# Designing a minibinder for a Paenibacillus CBM-cenC protein

A surface that mixes arginines, carboxylates, amides and aromatic rings is an awkward thing to cover. Each polar group that a binder buries gives up water and needs a partner in return, and a charge that suits one spot may be repelled at the next. This is the problem posed by a site on the CBM-cenC domain-containing protein of Paenibacillus solanacearum.

Target sequence: MGSHRRHGTILYRRGRSKRRTIIRRKWPLGRARVKRTAWGSLQNGGFEKATPIQADYWSVSSNDIYFENDYPLFGSRYAVIALSRGEQAVLSQVTLPLHDTDYKLTFWLKRAASPMNGTIRISLIGSSLLPLTYKASAAPYGQWRKFVVTISRRALEPGRSHTLSIRFKAVGSNLLLHMDHVALLPK

The starting design, a helical minibinder of 93 residues: MSRAEKIKKLVKEIIELLKKNKPKMDDYNKNHAERIIKNLEKLLKGEDAKQLKDDVGMLAFKAGVIVDHGGMKKPLKEYDKVVEKLAKELEKI

Structure prediction before any mutation:
């Protein structure tokens, strides 16, 4: 019956699945629709088009990445990365053809257990962008944080699709991360 | 019975539930269950209670994903009961 959450036990228990249907009571028709893709040159960056084991337009390297709807960043499903010590998994998408412009890659991370150690490695295959590596501890425990990667147009092959590859590794501990709202936006 | 022995007994129950239900799973979840079973069996040989807590907790969580979302026709209520007992014992570590 713990009321305090400093250990990771509540996060290892299966949470109640809450399906939040946000009725558009605020903006049904009186608001200009944003026709721009919220995810830029990615598709389904909020994972809303998903089952627990598959998200449209996304590839997962193993079933250690899956999709839940009980605690999303904002009203939709999110990706869960659940790796035992020493494991790794990849979440990837082939982008829409990129324009000749700079981009921002944004994504949100939350650590769902603590303590934990591991890495998140961002690659854009087909570009000359050097991979970026974050420690899992850069994501706060229990709270979402936005990450931003600026990508120079000079690293890109305009007119071609690229592959966004996000590799998660559990290093020295288990890794339980949540990811949501992945966007590749032209600047 | 010691806490470690109680935890290992519950881990054995989880292993047996997964083995019993594995033939009913699709290939995706069957492969996931096989990995979890192998890792749980390895943990039964360990003696470090703190590492046992973290590793068992993660594997039980992953097994719960299979139970909730993956390939079996009905939720496995027996699994939920075992995991609830396991969570209580893990909290005591």
């Amino acid at each position: 019956m713990g009321s305090h959450r400093r250990h990771g036990t509540i996060l290892y228990r299966r949470g109640r699945s809450k399906r939040r249907t946000i009725i558009r009571r605020k903006w049904p028709l009186g608001r200009a629709r944003v026709k721009r893709t919220a995810w830029g040159s990615l598709q389904n960056g909020g994972f809303e088009k998903a089952t627990p084991i598959q998200a449209d337009y996304w590839s997962v390297s193993s079933n250690d990445i899956y999709f839940e709807n009980d605690y999303p960043l904002f009203g939709s499903r999110y990706a869960v990365i659940a790796l035992s010590r020493g494991e790794q998994a990849v979440l990837s998408q082939v982008t829409l053809p990129l324009h000749d412009t700079d981009y921002k890659l944004t994504f949100w991370l939350k650590r769902a257990a603590s303590p934990m150690n591991g890495t998140i490695r961002i690659s854009l295959i087909g570009s000359s962008l050097l991979p970026l590596t974050y420690k899992a501890s850069a994501a706060p425990y229990g709270q979402w944080r936005k990450f931003v990667v600026t990508i120079s147009r000079r690293a890109l092959e305009p007119g071609r699709s690229h592959t966004l590859s996000i590799r998660f590794k559990a290093v020295g501990s288990n890794l339980l991360l949540h990811m949501d709202h992945v966007a590749l936006l032209p600047k | 019975m010691s806490r470690a022995e109680k935890i290992k007994k519950l881990v054995k129950e989880i292993i047996e539930l997964l083995k019993k239900n594995k033939p009913k799973m699709d290939d995706y979840n069957k492969n996931h269950a096989e990995r979890i079973i192998k890792n749980l069996e390895k943990l039964l040989k360990g003696e470090d209670a703190k590492q046992l807590k973290d590793d068992v907790g993660m594997l039980a969580f992953k097994a719960g994903v299979i139970v909730d979302h993956g390939g079996m026709k009905k939720p496995l209520k027996e699994y939920d009961k075992v995991v609830e007992k396991l969570a209580k014992e893990l909290e005591k570590i």

Every structure and outcome here comes from computer prediction, and none from experiment. A script chooses the changes, and each variant is built from and compared with the best design so far, the incumbent. Changes always refer to the binder, which meets the target through helices 2, 3 and 4.

Variant 1. With p.Phe61Ile and p.His69Glu, the design scores below the incumbent. Both positions lie on helix 3, where Phe61 rests against target Tyr12, Arg13 and Leu176, and His69 touches target Pro52 and hydrogen-bonds to target Glu68. The variant cannot be placed reliably on the target. Isoleucine lacks the flat ring, and glutamate would face another carboxylate, so either change could be responsible.

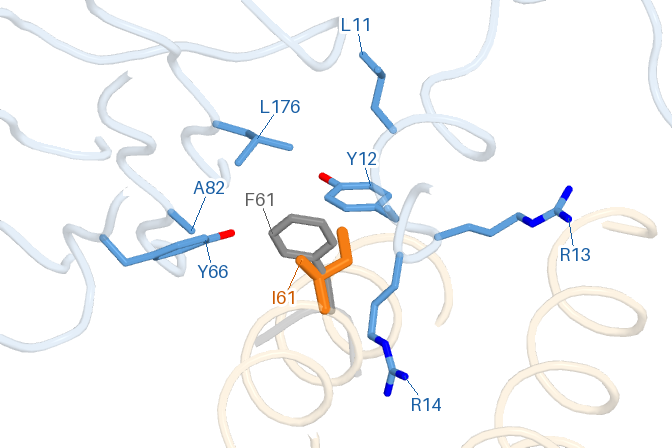
The p.Phe61Ile change laid onto the incumbent's pose, with the old side chain gray, the new one orange, and target residues including Tyr12, Arg13 and Leu176 blue. In every panel, a dashed line is a polar contact in that particular model; the text counts only contacts that most of the models share.

Variant 2. The predicted effect of p.Gln51Thr with p.Asp55Ser is strongly negative. On helix 3, Gln51 only grazes target Arg85, whereas Asp55 forms a salt bridge with it and a hydrogen bond with target Asn174. No dependable pose emerges. Serine cannot supply aspartate's charge, which makes that change the likelier cause.

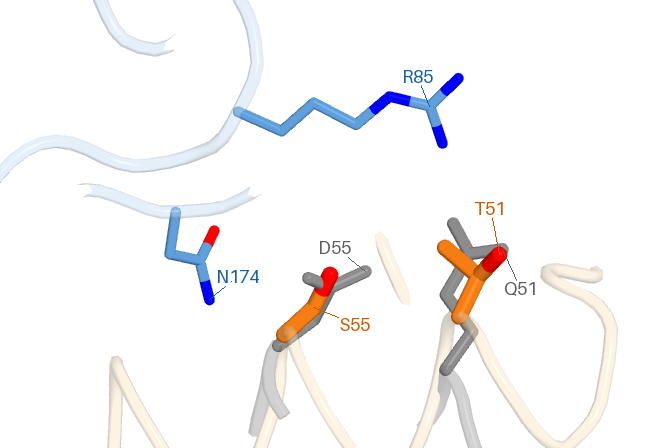
The p.Asp55Ser and p.Gln51Thr changes beside target Arg85 and Asn174.

Variant 3. Pairing p.Asp55Ser with p.Val67Gln puts the design far below the incumbent. Val67, on helix 3, barely reaches target Arg14, and the variant's own contacts are too uncertain to read. The serine is common to this setback and the last, strengthening the inference that target Arg85 needs its acidic partner.

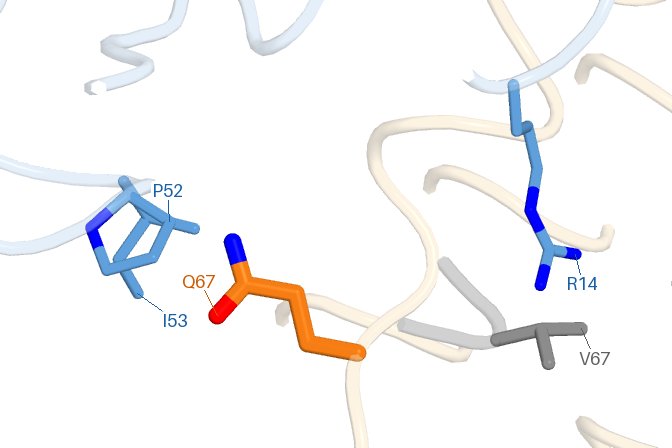
The p.Val67Gln change on the incumbent's pose, near target Arg14, Pro52 and Ile53.

Variant 4. Together, p.Tyr28Asn, p.Asp55Tyr, p.Leu59Thr and p.Lys62Thr have a large negative predicted effect. In the incumbent, Lys62 on helix 3 pairs with target Asp64 and Glu87 and hydrogen-bonds to target Ser84 and the backbone of Ala82, while binder Leu59 only skims that serine. Threonine seems too short and neutral to replace the lysine. With binder Tyr28 and Asp55 also gone and no trustworthy pose, the blame cannot be divided.

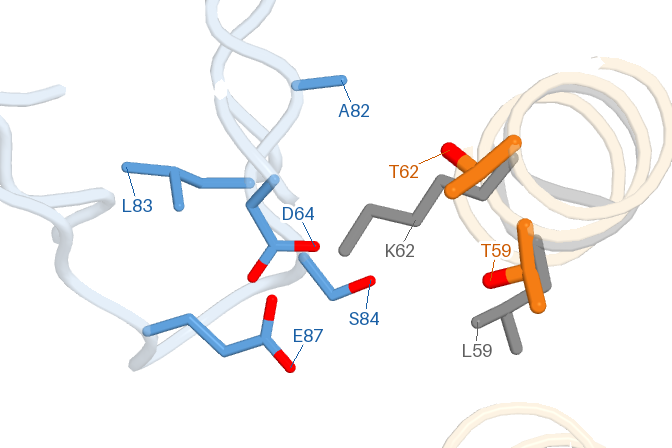
The p.Lys62Thr and p.Leu59Thr changes on the incumbent's pose, with target Asp64, Ser84 and Glu87.

Variant 5. A design carrying p.Tyr28Gln and p.Met58Ser scores far below the incumbent. Tyr28 on helix 2 leans on target Ile53 and Asn63, and Met58 on helix 3 sits against target Tyr12, Ala82 and Asn174. The variant has no reliable placement, plausibly because both replacements trade nonpolar surface for smaller polar groups.

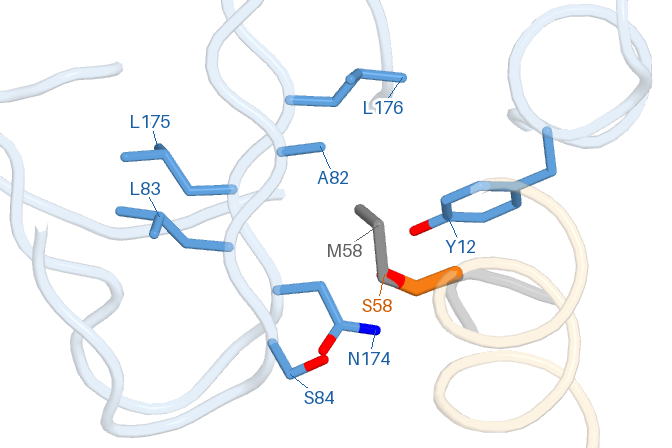
The p.Met58Ser change on the incumbent's pose, among target Tyr12, Ala82 and Asn174.

Variant 6. For p.Gln51Met with p.Met58Phe, the predicted effect is positive, and both changes are carried forward. Phe58 keeps methionine's neighbors and adds target Leu83 and Ser84, while Met51 makes no lasting contact at this stage. Binder Phe61 now reaches target Arg14, though binder Lys62 stops packing against target Ala82 and Leu83. A broad, rigid ring may fill the space better than a flexible chain, but the two changes are not separated.

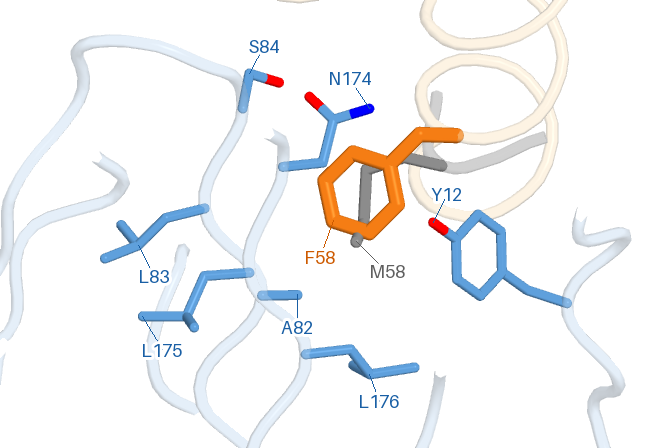
The p.Met58Phe change amid target Tyr12, Ala82, Leu83, Ser84 and Asn174.

Variant 7. The combination of p.Ile14Leu, p.His32Phe, p.Lys50Asp and p.Val82Glu scores far above the incumbent and replaces it. Of these positions, only 32, on helix 2, steadily touches the target: histidine hydrogen-bonds to target Asn63, whereas phenylalanine lies against both Asn63 and Tyr66. Binder Asn31 gains a hydrogen bond to target Asn63, and binder Asn39 bonds to target Ser84 and Glu87. The links from binder Lys62 to target Glu87 and binder His69 to target Glu68 lapse. Helix 2 appears better seated, although the other changes may contribute.

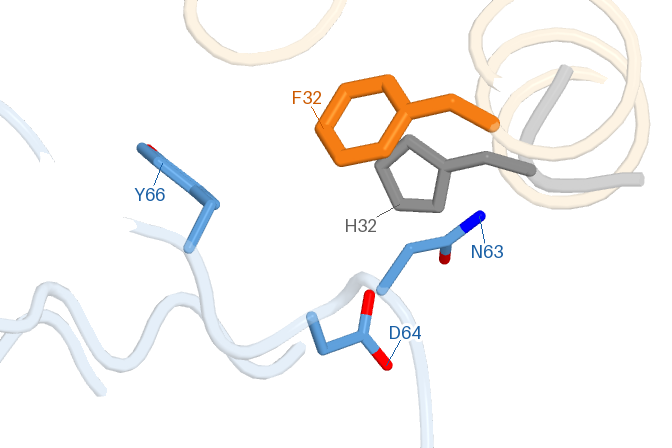
The p.His32Phe change next to target Asn63, Asp64 and Tyr66.

Variant 8. The predicted effect of p.Glu13Lys and p.Ala60Leu is neutral, so the incumbent stays. Neither position, on helices 1 and 3 respectively, has a steady target contact before or after. That may be why a reversed charge and extra bulk make little difference.

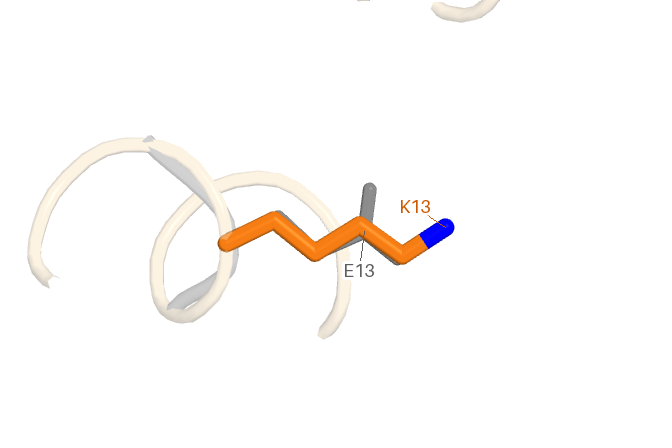
The p.Glu13Lys change, with no target residue near enough to draw.

Variant 9. Introducing p.Arg3Trp and p.Phe61Gln has a strongly negative predicted effect. Position 3, on helix 1, stays out of the interface. Gln61 remains against target Tyr12 and Arg13 and even bonds to the tyrosine's backbone, but gives up target Arg14 and Leu176. Binder Asp54 also loses its links to target Tyr12 and Arg85. The new hydrogen bond apparently cannot repay the loss of the ring.

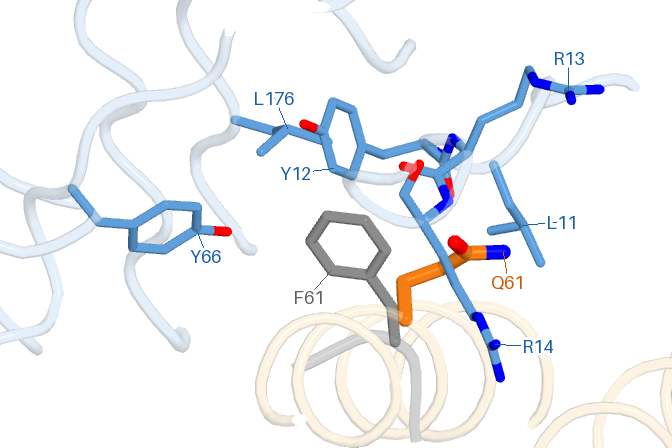
The p.Phe61Gln change with target Tyr12, Arg13, Arg14 and Leu176.

Variant 10. With p.Phe61Glu and p.Glu84Phe, the design scores far below the incumbent. Glu61 touches target Ile10 and Tyr12 but lets go of Arg13, Arg14 and Leu176. On helix 4, Phe84 forfeits glutamate's salt bridge to target Arg14. Both losses may matter. Nearby arginines do not necessarily call for an acid, since their long chains and flat tips also pack well against rings.

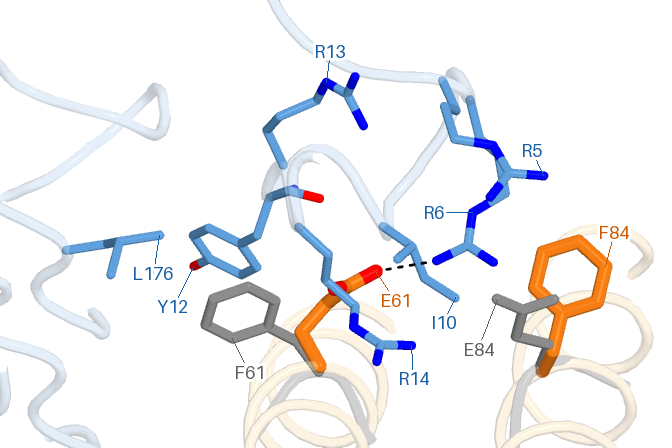
The p.Phe61Glu and p.Glu84Phe changes near target Ile10, Tyr12, Arg13 and Arg14.

Variant 11. The pair p.Val56Ala and p.Glu78Asp scores above the incumbent, and both are kept. These positions, on helices 3 and 4, have no consistent target contact in either form. Elsewhere, binder Glu91 gains a salt bridge to target Arg13, and binder His69 leaves target Pro52. The helices may settle differently, but the contacts do not clearly explain the gain.

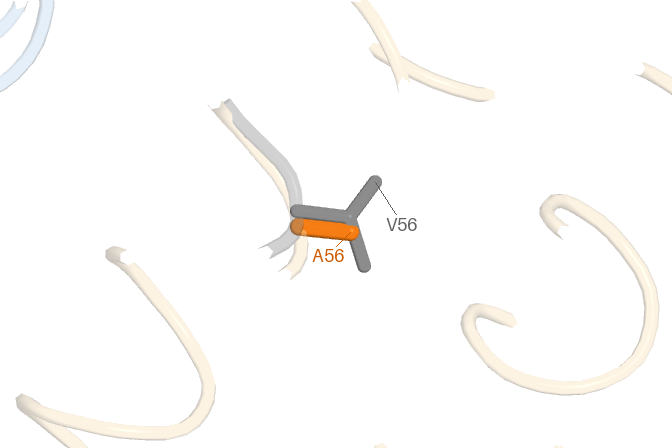
The p.Val56Ala change, with no target residue within drawing distance.

Variant 12. Combining p.Phe32His with p.Asp54Met gives a negative predicted effect. His32 keeps target Asn63 but loses Tyr66. On helix 3, Asp54 hydrogen-bonds to target Tyr12 and Asn174 and pairs with target Arg85, whereas methionine retains only the packing against target Ile10. Either the lost ring contact or the broken polar network could account for the drop.

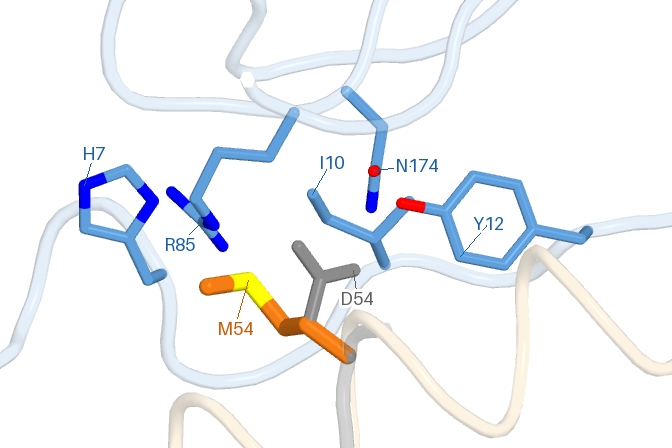
The p.Asp54Met change among target Ile10, Tyr12, Arg85 and Asn174.

Variant 13. After p.Arg35Thr and p.Glu84Asp, the design scores far below the incumbent. Arg35 reaches from helix 2 to hydrogen-bond with target Asn63 and pair with target Asp64. Threonine hardly meets that asparagine, and binder Asn31 loses its bond to it too. Binder Glu84 by now only brushes target Arg14, a contact that aspartate drops, so the arginine is probably the greater loss.

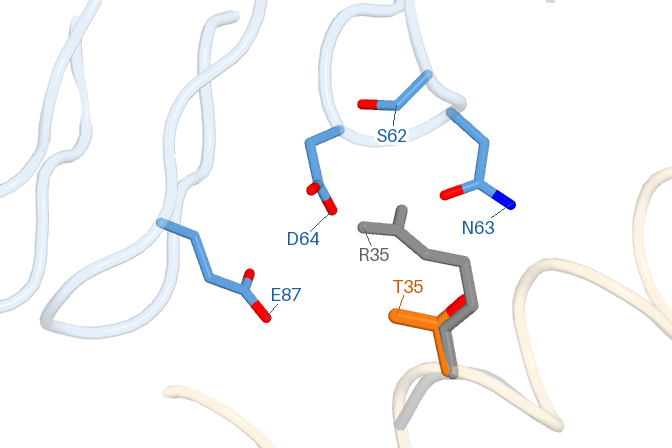
The p.Arg35Thr change facing target Asn63, Asp64 and Glu87.

Variant 14. The changes p.Asn39Glu and p.Asp68Gln have a large negative predicted effect. On helix 2, Glu39 loses asparagine's hydrogen bonds to target Ser84 and Glu87, as might be expected when a donor becomes an acid beside another acid. On helix 3, Gln68 loses aspartate's salt bridge to target Arg14. Any relief from repulsion by nearby target Glu68 seems too small to compensate.

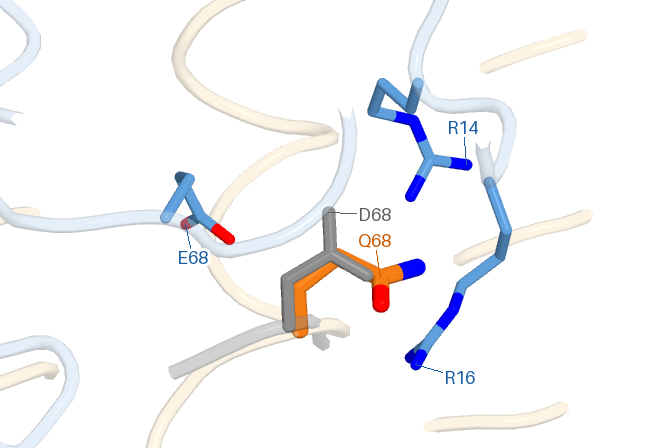
The p.Asp68Gln change with target Arg14, Arg16 and Glu68.

Variant 15. A design with p.Phe58Met and p.Glu84Pro scores below the incumbent. Met58 keeps most of the ring's neighbors, exchanging target Ser84 for Leu176, while binder Asp80 loses its salt bridge to target Arg14. This fits a preference for phenylalanine at 58, but Pro84, though it scarcely touches the target, could also distort helix 4.

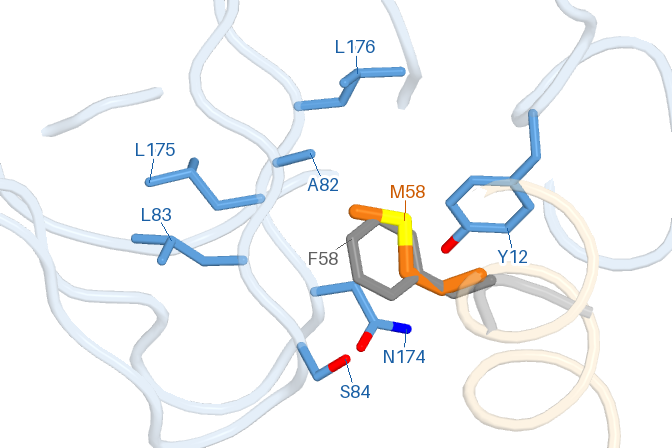
The p.Phe58Met change amid target Tyr12, Ala82, Ser84 and Leu176.

Variant 16. For p.Tyr28Glu with p.Lys62Arg, the predicted effect is strongly negative. Glu28 stays on target Asn63 but loses Ile53. Arg62 pairs with target Asp64 and Glu87 and bonds to target Ser84, yet lacks lysine's hydrogen bond to the backbone of target Ala82. Binder Asn31, Phe32 and Arg35 also shed contacts, suggesting that added salt bridges cannot make up for a poorer fit along helix 2.

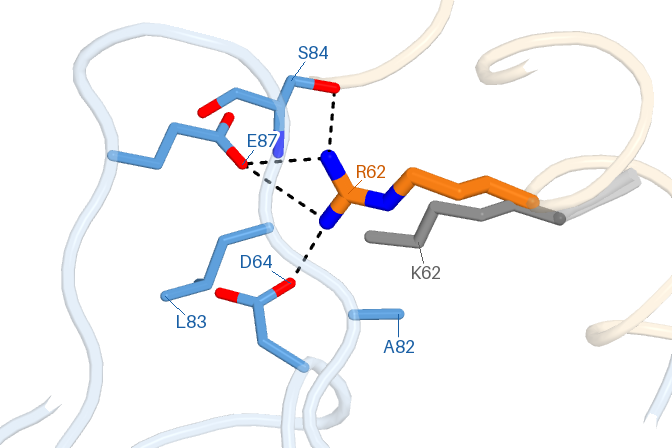
The p.Lys62Arg change beside target Asp64, Ala82, Ser84 and Glu87.

Variant 17. Bringing in p.Gly57Pro and p.Lys62Glu leaves the design far below the incumbent. Gly57 makes only glancing contact with target Tyr12, but proline there may kink helix 3. Glutamate at 62 would point a negative charge at target Asp64, lysine's former partner. Without a credible pose, both explanations remain inferences.

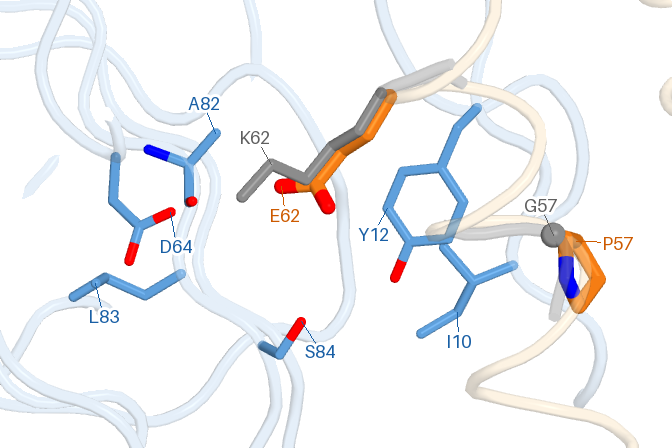
The p.Lys62Glu and p.Gly57Pro changes on the incumbent's pose, near target Tyr12, Asp64 and Ala82.

Variant 18. The set p.Arg35Tyr, p.Asp54Tyr, p.Phe58Val and p.Phe61Tyr scores far below the incumbent. It removes charged partners for target Asp64 and Arg85, shrinks the side chain against target Ala82, and adds a hydroxyl to the ring beside target Leu176. The resulting complex is too uncertain to interpret, so it says little about any one change.

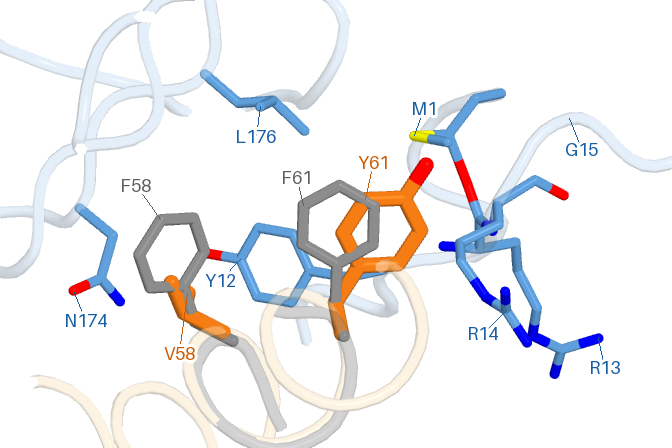
The p.Phe61Tyr and p.Phe58Val changes on the incumbent's pose, with target Tyr12, Arg13, Asn174 and Leu176.

The best design overall is variant 11, which scores far above the start and has a confidently predicted interface. It carries p.Ile14Leu, p.His32Phe, p.Lys50Asp, p.Gln51Met, p.Val56Ala, p.Met58Phe, p.Glu78Asp and p.Val82Glu.

Final sequence: MSRAEKIKKLVKELIELLKKNKPKMDDYNKNFAERIIKNLEKLLKGEDADMLKDDAGFLAFKAGVIVDHGGMKKPLKDYDKEVEKLAKELEKI

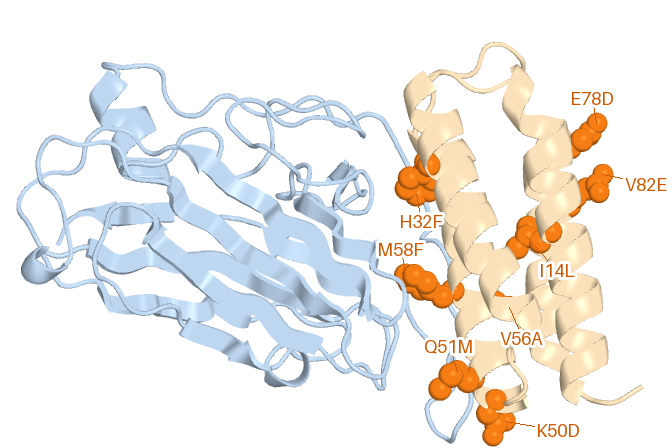
The whole final complex, with the target pale blue, the binder pale orange, and side chains that differ from the start as orange spheres.

For this target, the predictions favor an aromatic center surrounded by locally matched charges. On helix 3, Phe58 and Phe61 share target Tyr12 and extend toward target Ala82 and Leu176 respectively. On helix 2, Tyr28 and Phe32 cover target Ile53, Asn63 and Tyr66. Because every variant combines changes, each single-position preference is an inference, best supported where results recur, as at binder positions 55, 58, 61 and 62.

Around those rings, the favored design sets acids against the target's loop arginines: binder Asp54 and Asp55 meet target Arg85, binder Asp68 and Asp80 meet target Arg14, and binder Glu91 meets target Arg13. Target Asp64 takes the long positive side chains of binder Arg35 and Lys62, with the lysine also reaching the target's backbone. Neutral amides at binder positions 31 and 39 supply hydrogen bonds to target Asn63, Ser84 and Glu87.

The predictions disfavor variants that swap the rings for smaller or more polar groups, strip the acids facing the arginines, put glutamate at binder position 39 or 62, or place proline within a helix. Extra salt bridges are no guarantee of better predicted binding when they come at the expense of packing and hydrogen bonds already in place.